# Reading a minibinder interface on a BolA/IbaG protein

Our target was a BolA/IbaG family iron-sulfur metabolism protein from Guyparkeria, or possibly one domain of it. The site combined a helical surface with a neighbouring strand and loops, and the binder was an 84-residue miniprotein.

Target sequence: MARQARVISDSRRPSSNPHDPEDLPQMTDNEIIELIQAELPDARVRPDGEGCNFRIAVTSSAFVGKSLLQQHQILNRILKPSLDSGELHAVTYDTRTPDS

Starting binder: PSRKERYKAQPQEPRDVLVANAKDPAEGEAAFDFLIEILDSMAKYDKKIVKKVLVDFMSKFLRSNGKNIPDSELERLFEDFFNQ

Predicted starting complex, target first:
């Protein structure tokens, strides 16, 4: 009777469909940093969180003299291709100027 | 009509709050357009997560205009928006 225990690593779940956005690999922190710094070379970027609870904090001189809306628009423009592809999931932005 | 067009045609409580509380009403209008752009980019995710993102932006925008409306009040503005 001791062999009734199932193998703990059974194959009861096939892999998810790789075209499902929720199954796509998310960009790494370094990829996010490099993407933003390509457009904002002085940016200090802090990706934080996981999956759909993700926050990106960015400090850059490009935000000086800009409204919060304009600052968010800059980041969203940079990240929009990645958001549309699903490589970057739902995110919130936290924008700051260097001398705030 | 596209999702973007339907959302803009709905009763405009989030828009009205943004416009009424922005120092420049035109920027309040632009903030609503941006809120819809965020929604369009993230619509495939759980509605609770998307609502959190929209409320976060709205709260920050309003604070930058000197208005401190609690997140719970902002969440109510989206109840009809997501109860379809």
């Amino acid at each position: 009777m001791a062999r009734q225990a199932r193998v703990i690593s059974d194959s009861r779940r096939p892999s998810s469909n790789p075209h499902d956005p929720e199954d796509l690999p998310q960009m790494t922190d370094n990829e996010i940093i490099e993407l933003i710094q390509a457009e904002l070379p002085d940016a200090r970027v802090r990706p934080d969180g996981e999956g759909c609870n993700f926050r990106i904090a960015v400090t850059s001189s490009a935000f000086v003299g800009k409204s919060l809306l304009q600052q968010h628009q800059i980041l969203n423009r940079i990240l929009k291709p990645s958001l549309d592809s699903g490589e970057l999931h739902a995110v919130t932005y936290d924008t700051r100027t260097p001398d705030s | 009509p596209s999702r973007k067009e339907r959302y803009k045609a709905q009763p405009q409580e989030p828009r009205d709050v943004l416009v009424a509380n922005a120092k420049d009403p035109a920027e309040g209008e632009a903030a609503f357009d941006f809120l819809i752009e965020i929604l369009d980019s993230m619509a495939k995710y759980d509605k609770k997560i998307v609502k959190k993102v929209l409320v976060d932006f709205m709260s920050k925008f309003l604070r930058s205009n000197g208005k401190n409306i609690p997140d719970s009040e902002l969440e109510r503005l989206f109840e009809d928006f997501f109860n379809q």

Every structure here was predicted, and every verdict on binding was computed from those structures, not measured.

At the start, the binder's Phe34, on helix 3, lay against target Leu69, His72, Gln73 and Asn76. From helix 4, its Phe57, Phe61 and Ser64 gathered around target Leu68 and Leu69, while Val53, Asp56 and Lys60 met the target from Val91 to Tyr93. Binder Tyr45, in the connecting loop, touched target His89.

A script chose the substitutions, and each trial was built on and compared with the best design so far, which I'll call the incumbent.

## The polar rim

Trial 1 was p.Lys60Arg, which gave no appreciable change in predicted affinity. On binder helix 4, the lysine had rested on target Leu68 and hydrogen-bonded to the Tyr93 backbone, close to the like charge of Arg55. Arginine kept both contacts and added a salt bridge to target Asp94. That bridge may have gained little over leaving both charges in water. The incumbent stayed.

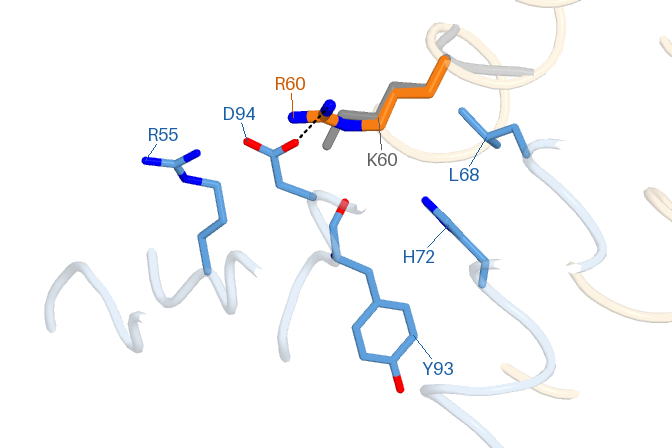
Here is p.Lys60Arg near target Arg55, Leu68, Tyr93 and Asp94, with the old side chain gray, the new one orange and target residues blue. Here and below, any dashes link polar atoms that lie close in one sampled model; the discussion ignores those that don't recur across predictions.

With p.Glu27Ala/p.Glu37Ala/p.Tyr45Asn, in trial 2, the binder was predicted to rank far below the incumbent. The helix 3 glutamates had hydrogen-bonded to target Ser67 and Asn76, respectively, and the loop tyrosine had leaned on His89. The variant could not be placed reliably on the target. Shortening these side chains together perhaps removed too much support, but I couldn't single out a culprit.

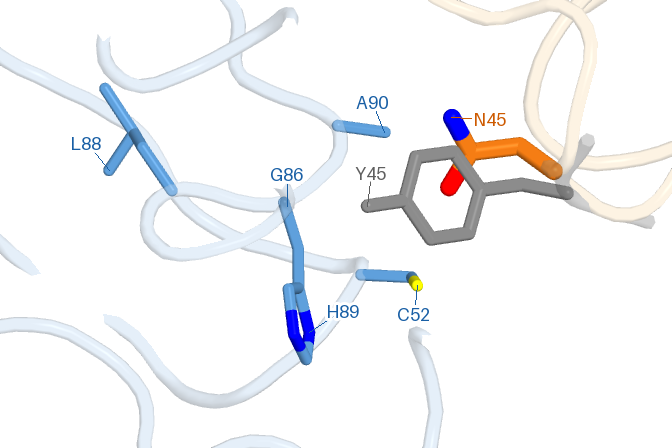
This shows p.Tyr45Asn, overlaid on the earlier design's pose, near target Gly86, His89 and Ala90.

Trial 3 made p.Glu27Gln alone, and predicted recognition of the target continued essentially unaltered. The binder's glutamate had bonded to target Ser67 and lain against Leu69, whereas glutamine only grazed Leu69. Neither the charge nor that hydrogen bond seemed essential. We kept the incumbent.

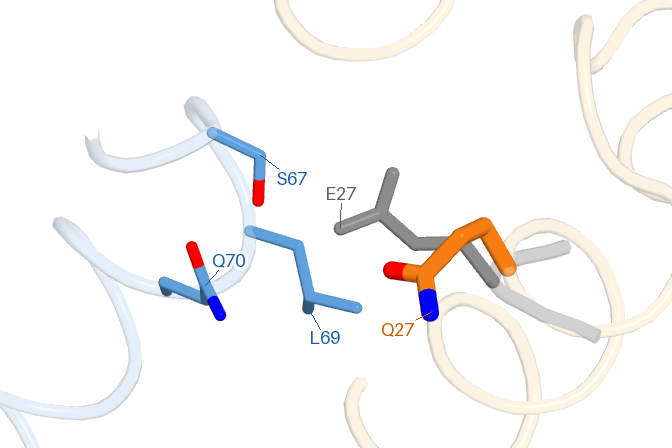
We see p.Glu27Gln beside target Ser67, Leu69 and Gln70.

## Around the target's leucines

Trial 4, p.Phe57Tyr, brought a loss in predicted affinity. From helix 4, the binder's phenylalanine had reached target Leu68, Leu69 and His72; tyrosine retained only His72. Binder Phe61 and Ser64 also came off the leucines, although Ser41 and Met42 picked up target Leu83. A hydroxyl is costly to bury without a partner, and my inference was that it unsettled this nonpolar patch.

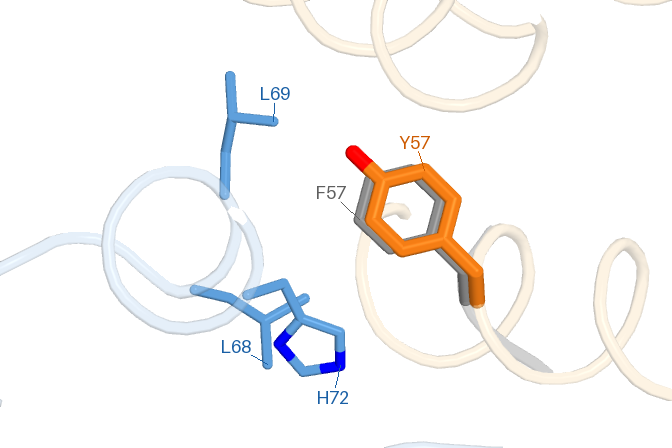
Target Leu68, Leu69 and His72 are drawn around p.Phe57Tyr.

In trial 5, p.Glu37Asp/p.Tyr45Arg/p.Phe61His left the binder ranking alongside the incumbent in the predictions. The shorter Asp37 lost target Asn76, His61 only brushed the leucines, and binder Glu27 and Val53 gave up contacts too. Meanwhile, Arg45 stayed against target His89 and hydrogen-bonded to the backbone of Leu83, Leu88 and His89, and binder Ser41 bonded to target Asp84. Gains around the loop may have offset losses elsewhere. Nothing was carried forward.

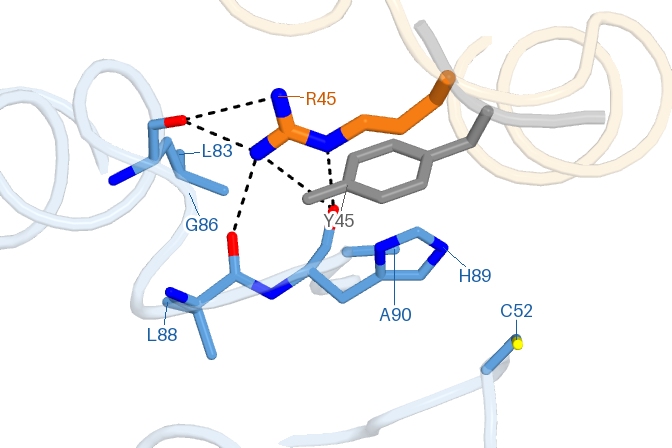
This view has p.Tyr45Arg among target Leu83, Leu88 and His89.

When trial 6 introduced p.Phe61Lys, predicted recognition deteriorated sharply. This helix 4 ring had covered target Leu69, and with lysine no dependable pose emerged. A flexible, charged side chain was probably a poor cover for a leucine. Histidine, tolerated in the previous combination, had at least kept a flat, largely uncharged ring.

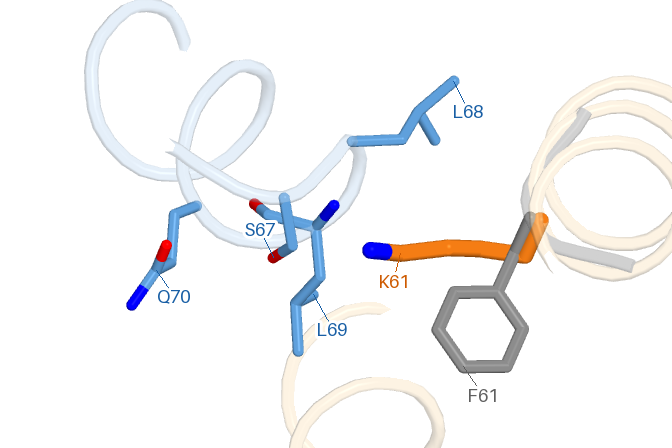
Here p.Phe61Lys is superimposed on the earlier design's pose, by target Ser67, Leu68 and Leu69.

Trial 7, p.Ala30Met/p.Asp56Gly/p.Phe61Gln, produced a large loss in computed affinity. Binder Ala30, on helix 3, had skimmed target Leu69, Asp56 had lain on Thr92, and Phe61 on Leu69. The new arrangement was too uncertain to read. Methionine might have crowded the interface, glycine might have weakened helix 4, and glutamine removed the ring; the trial couldn't separate these effects.

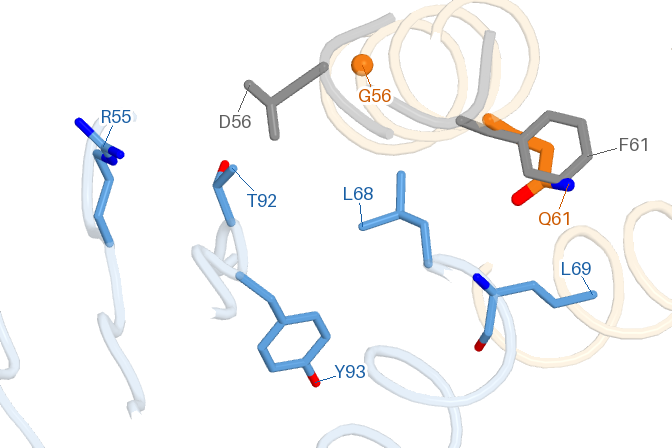
The substitutions p.Phe61Gln and p.Asp56Gly appear with target Leu68, Leu69, Thr92 and Tyr93.

With p.Ser64Ala, in trial 8, the binder likely ranked level with the incumbent, which stayed in place. Serine and alanine both touched target Leu68 from binder helix 4, so the hydroxyl appeared to contribute little.

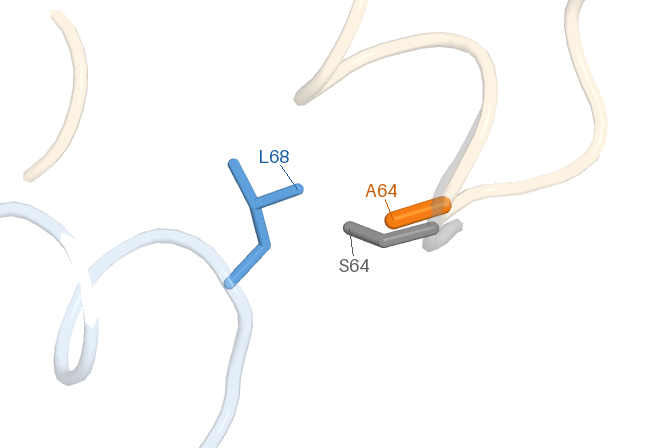
This is p.Ser64Ala next to target Leu68.

## The connecting loop and its flanking helices

Trial 9 introduced p.Ile49Pro, and predicted recognition improved. Early in binder helix 4, isoleucine had contacted target Cys52; proline reached Ala90 as well. Binder Met42 gained target Leu83 and Tyr93, and Tyr45 gained Gly86. Proline restricts the backbone and is often comfortable in a helix's first turn, so it may have seated this corner more snugly. This variant became the incumbent.

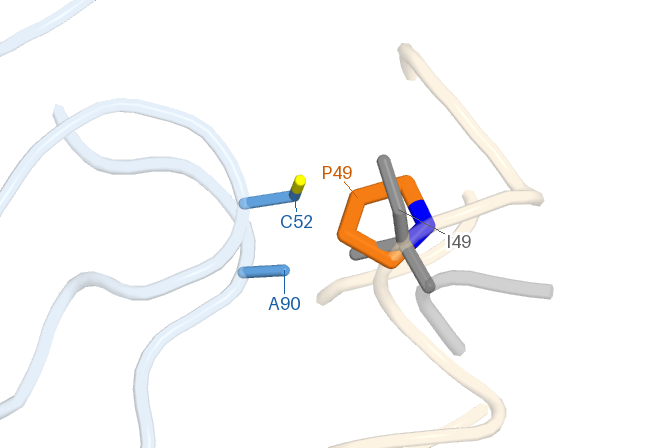
Target Cys52 and Ala90 are shown with p.Ile49Pro.

Trial 10, p.Pro11Leu/p.Ile38Arg/p.Tyr45Met, showed a steep drop in predicted affinity. Neither binder Pro11, in a loop, nor Ile38, on helix 3, had held a lasting target contact. Tyr45, however, had by then been bonding to the target's Asp84 backbone and resting on Ser85, Gly86 and His89. The variant had no trustworthy pose, so I couldn't tell whether lost loop contacts, the new charge or a disturbed fold was responsible.

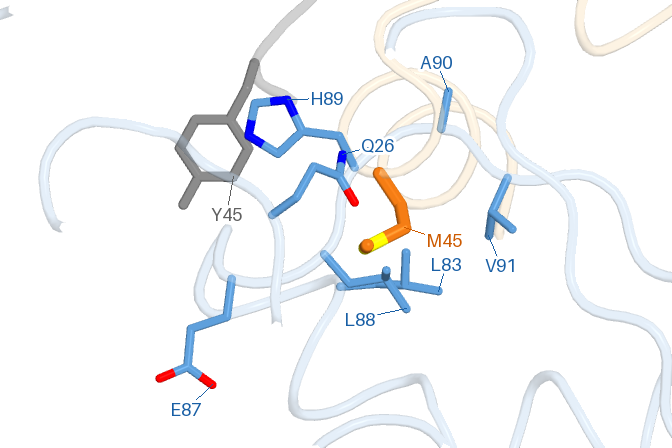
Here p.Tyr45Met is laid over the earlier design's pose, near target Leu83, His89 and Ala90.

## Between the target's helical surface and its strand

With p.Glu37Ala/p.Ser41Asp/p.Phe57Trp, trial 11 was predicted to fall well below the incumbent. Ala37 lost the hydrogen bond to target Asn76. Asp41, also on helix 3, lost serine's bond to target Lys80 and only grazed Leu83 and His89. Trp57 touched target Leu69 and bonded to His72, but left Leu68. The binder shifted, and its Met42 came away from target Leu83, Val91 and Tyr93. The bulky indole may have forced that movement, though its companions could also have contributed.

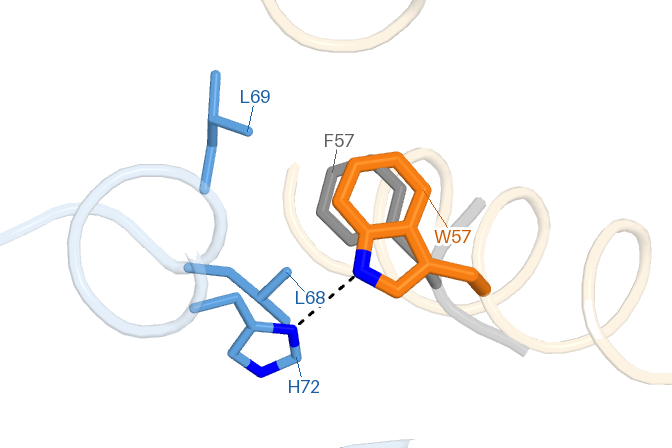
We see p.Phe57Trp with target Leu68, Leu69 and His72.

Trial 12 made p.Phe57Leu alone, and modelled recognition became much poorer. Leucine kept target His72 but reached neither Leu68 nor Leu69. Binder Glu27 also lost target Ser67 and Leu69, and Val53 lost Thr92. Being hydrophobic was apparently not enough; the smaller, branched side chain didn't span the patch as the ring had.

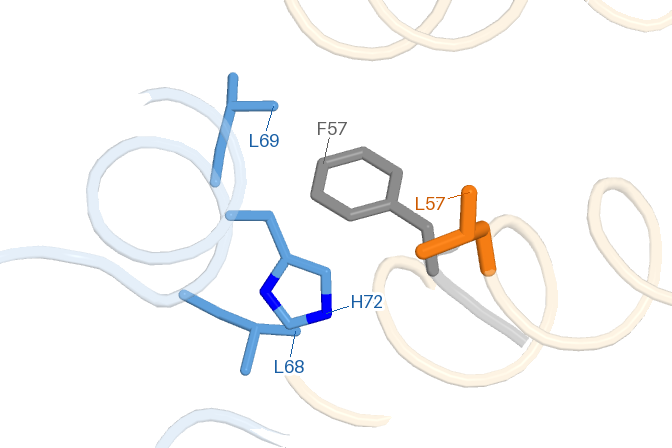
This view places p.Phe57Leu beside target Leu68, Leu69 and His72.

Trial 13, p.Ala30Gln/p.Ser41Glu/p.Asp56Ser, gave a large loss in predicted affinity. The original binder residues had, respectively, brushed target Leu69, engaged Lys80 and Leu83, and rested on Thr92. No convincing complex emerged. Glutamate might have paired with target Lys80, but Asp84 lay nearby too, and the enlarged side chains may not have fitted. The cause remained unresolved.

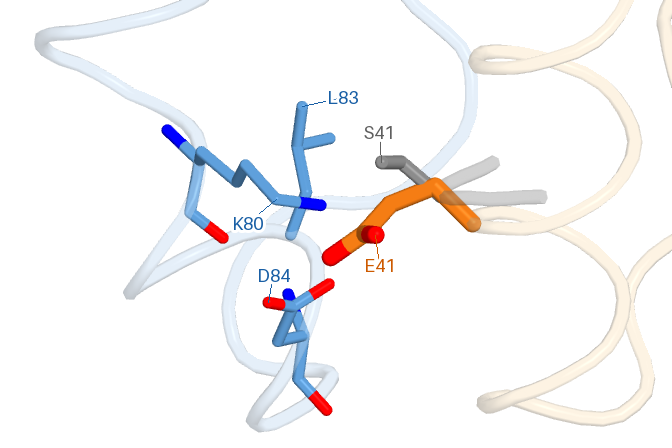
The substitution p.Ser41Glu is overlaid on the earlier design's pose, by target Lys80, Leu83 and Asp84.

With p.Phe57Met, in trial 14, the binder was expected to rank far beneath the incumbent. Methionine left both target leucines and made only glancing contact with His72 and Tyr93. Binder Glu27, Val53 and Lys60 lost packing against target Leu69, Thr92 and Leu68, respectively. Every replacement at this position had given up Leu68, which suggested that phenylalanine's particular size, flatness and nonpolar edge all mattered.

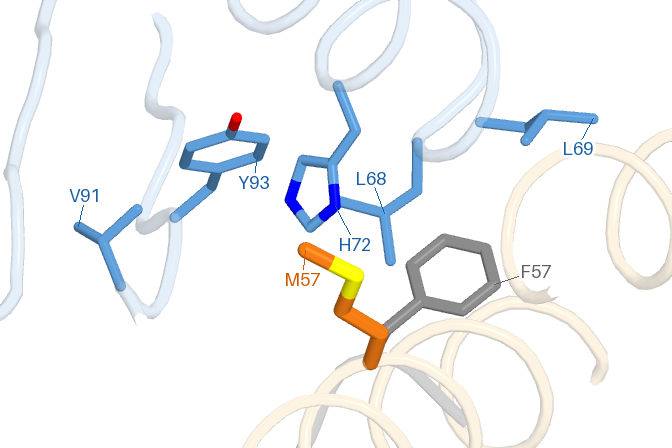
Here is p.Phe57Met among target Leu68, Leu69, His72 and Tyr93.

When trial 15 combined p.Ile38Arg/p.Tyr45Val/p.Lys51Met, predicted recognition improved. Where isoleucine had made no steady contact, Arg38 reached from helix 3 to hydrogen-bond with target Asn76 and the Val91 backbone, and lay against Tyr93. Val45 kept only His89 of the tyrosine's partners, and binder position 51, on helix 4, stayed off the target. Binder Met42 lost target Leu83, Val91 and Tyr93.

The arginine's bridge was a tempting explanation, but the same substitution had been part of trial 10's heavy loss, so its company evidently mattered. All three substitutions passed into the new incumbent.

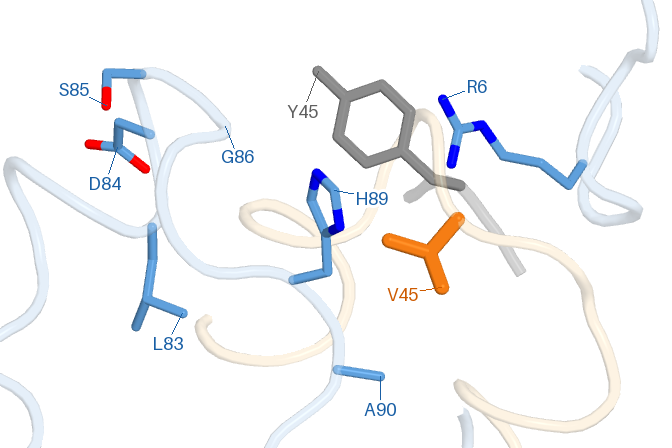
This shows p.Tyr45Val near target Asp84, Ser85, Gly86 and His89.

Trial 16, p.Arg38His, caused a large loss in computed affinity. Histidine preserved the contacts with target Asn76 and Tyr93 but lost the bond to the Val91 backbone. Binder Ser64 left target Leu68, and contacts gained from Ser41 to target Lys80 and Val53 to Thr92 didn't compensate. I inferred that arginine's reach, and perhaps its charge, mattered in this setting, since a long side chain tipped with hydrogen-bond donors suits a distant backbone carbonyl.

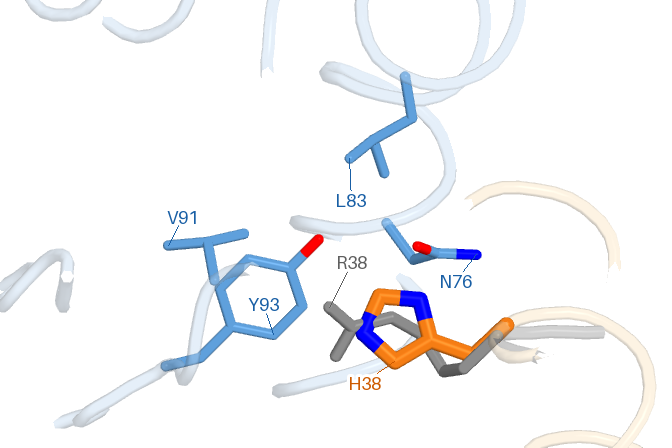
We see p.Arg38His with target Asn76, Leu83, Val91 and Tyr93.

## What this target asked of a binder

The best design overall came from trial 15 and carried p.Ile38Arg/p.Tyr45Val/p.Ile49Pro/p.Lys51Met. It was predicted to bind better than the start, with a confidently modelled interface.

Final binder: PSRKERYKAQPQEPRDVLVANAKDPAEGEAAFDFLIERLDSMAKVDKKPVMKVLVDFMSKFLRSNGKNIPDSELERLFEDFFNQ

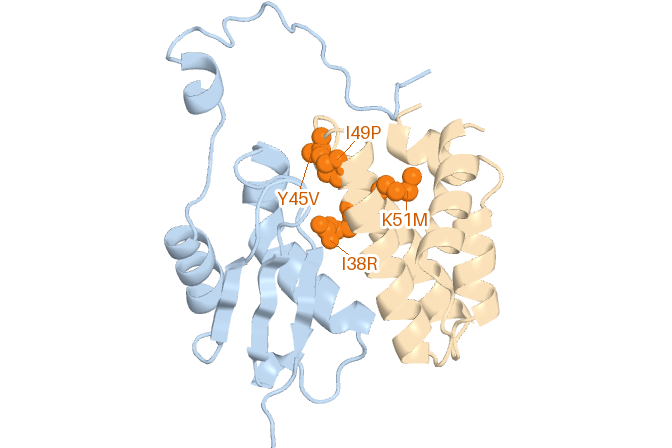
The whole final complex has the target in pale blue, the binder in pale orange and side chains that differ from the start as orange spheres.

The predictions favored an aromatic cover over target Leu68, Leu69 and His72. That meant phenylalanine specifically at binder position 57 and, less strictly, a ring at 61. Binder Phe34 also lay across this surface, though it was never varied.

Beside that patch, they favored arginine at binder position 38, linking target Asn76 to the Val91 backbone, in the company of Val45 against target His89 and the untested contribution of Met51. Proline at binder position 49, next to target Cys52, helped in its own right. The rim was more forgiving: binder position 27 accepted glutamate or glutamine, 60 lysine or arginine, and 64 serine or alanine.

The predictions argued against replacing binder Phe57, putting lysine at 61, or shortening Arg38 to histidine. Larger residues at 30, acids at 41 and smaller residues at 56 also deserved caution, although each had appeared only in combination with other substitutions.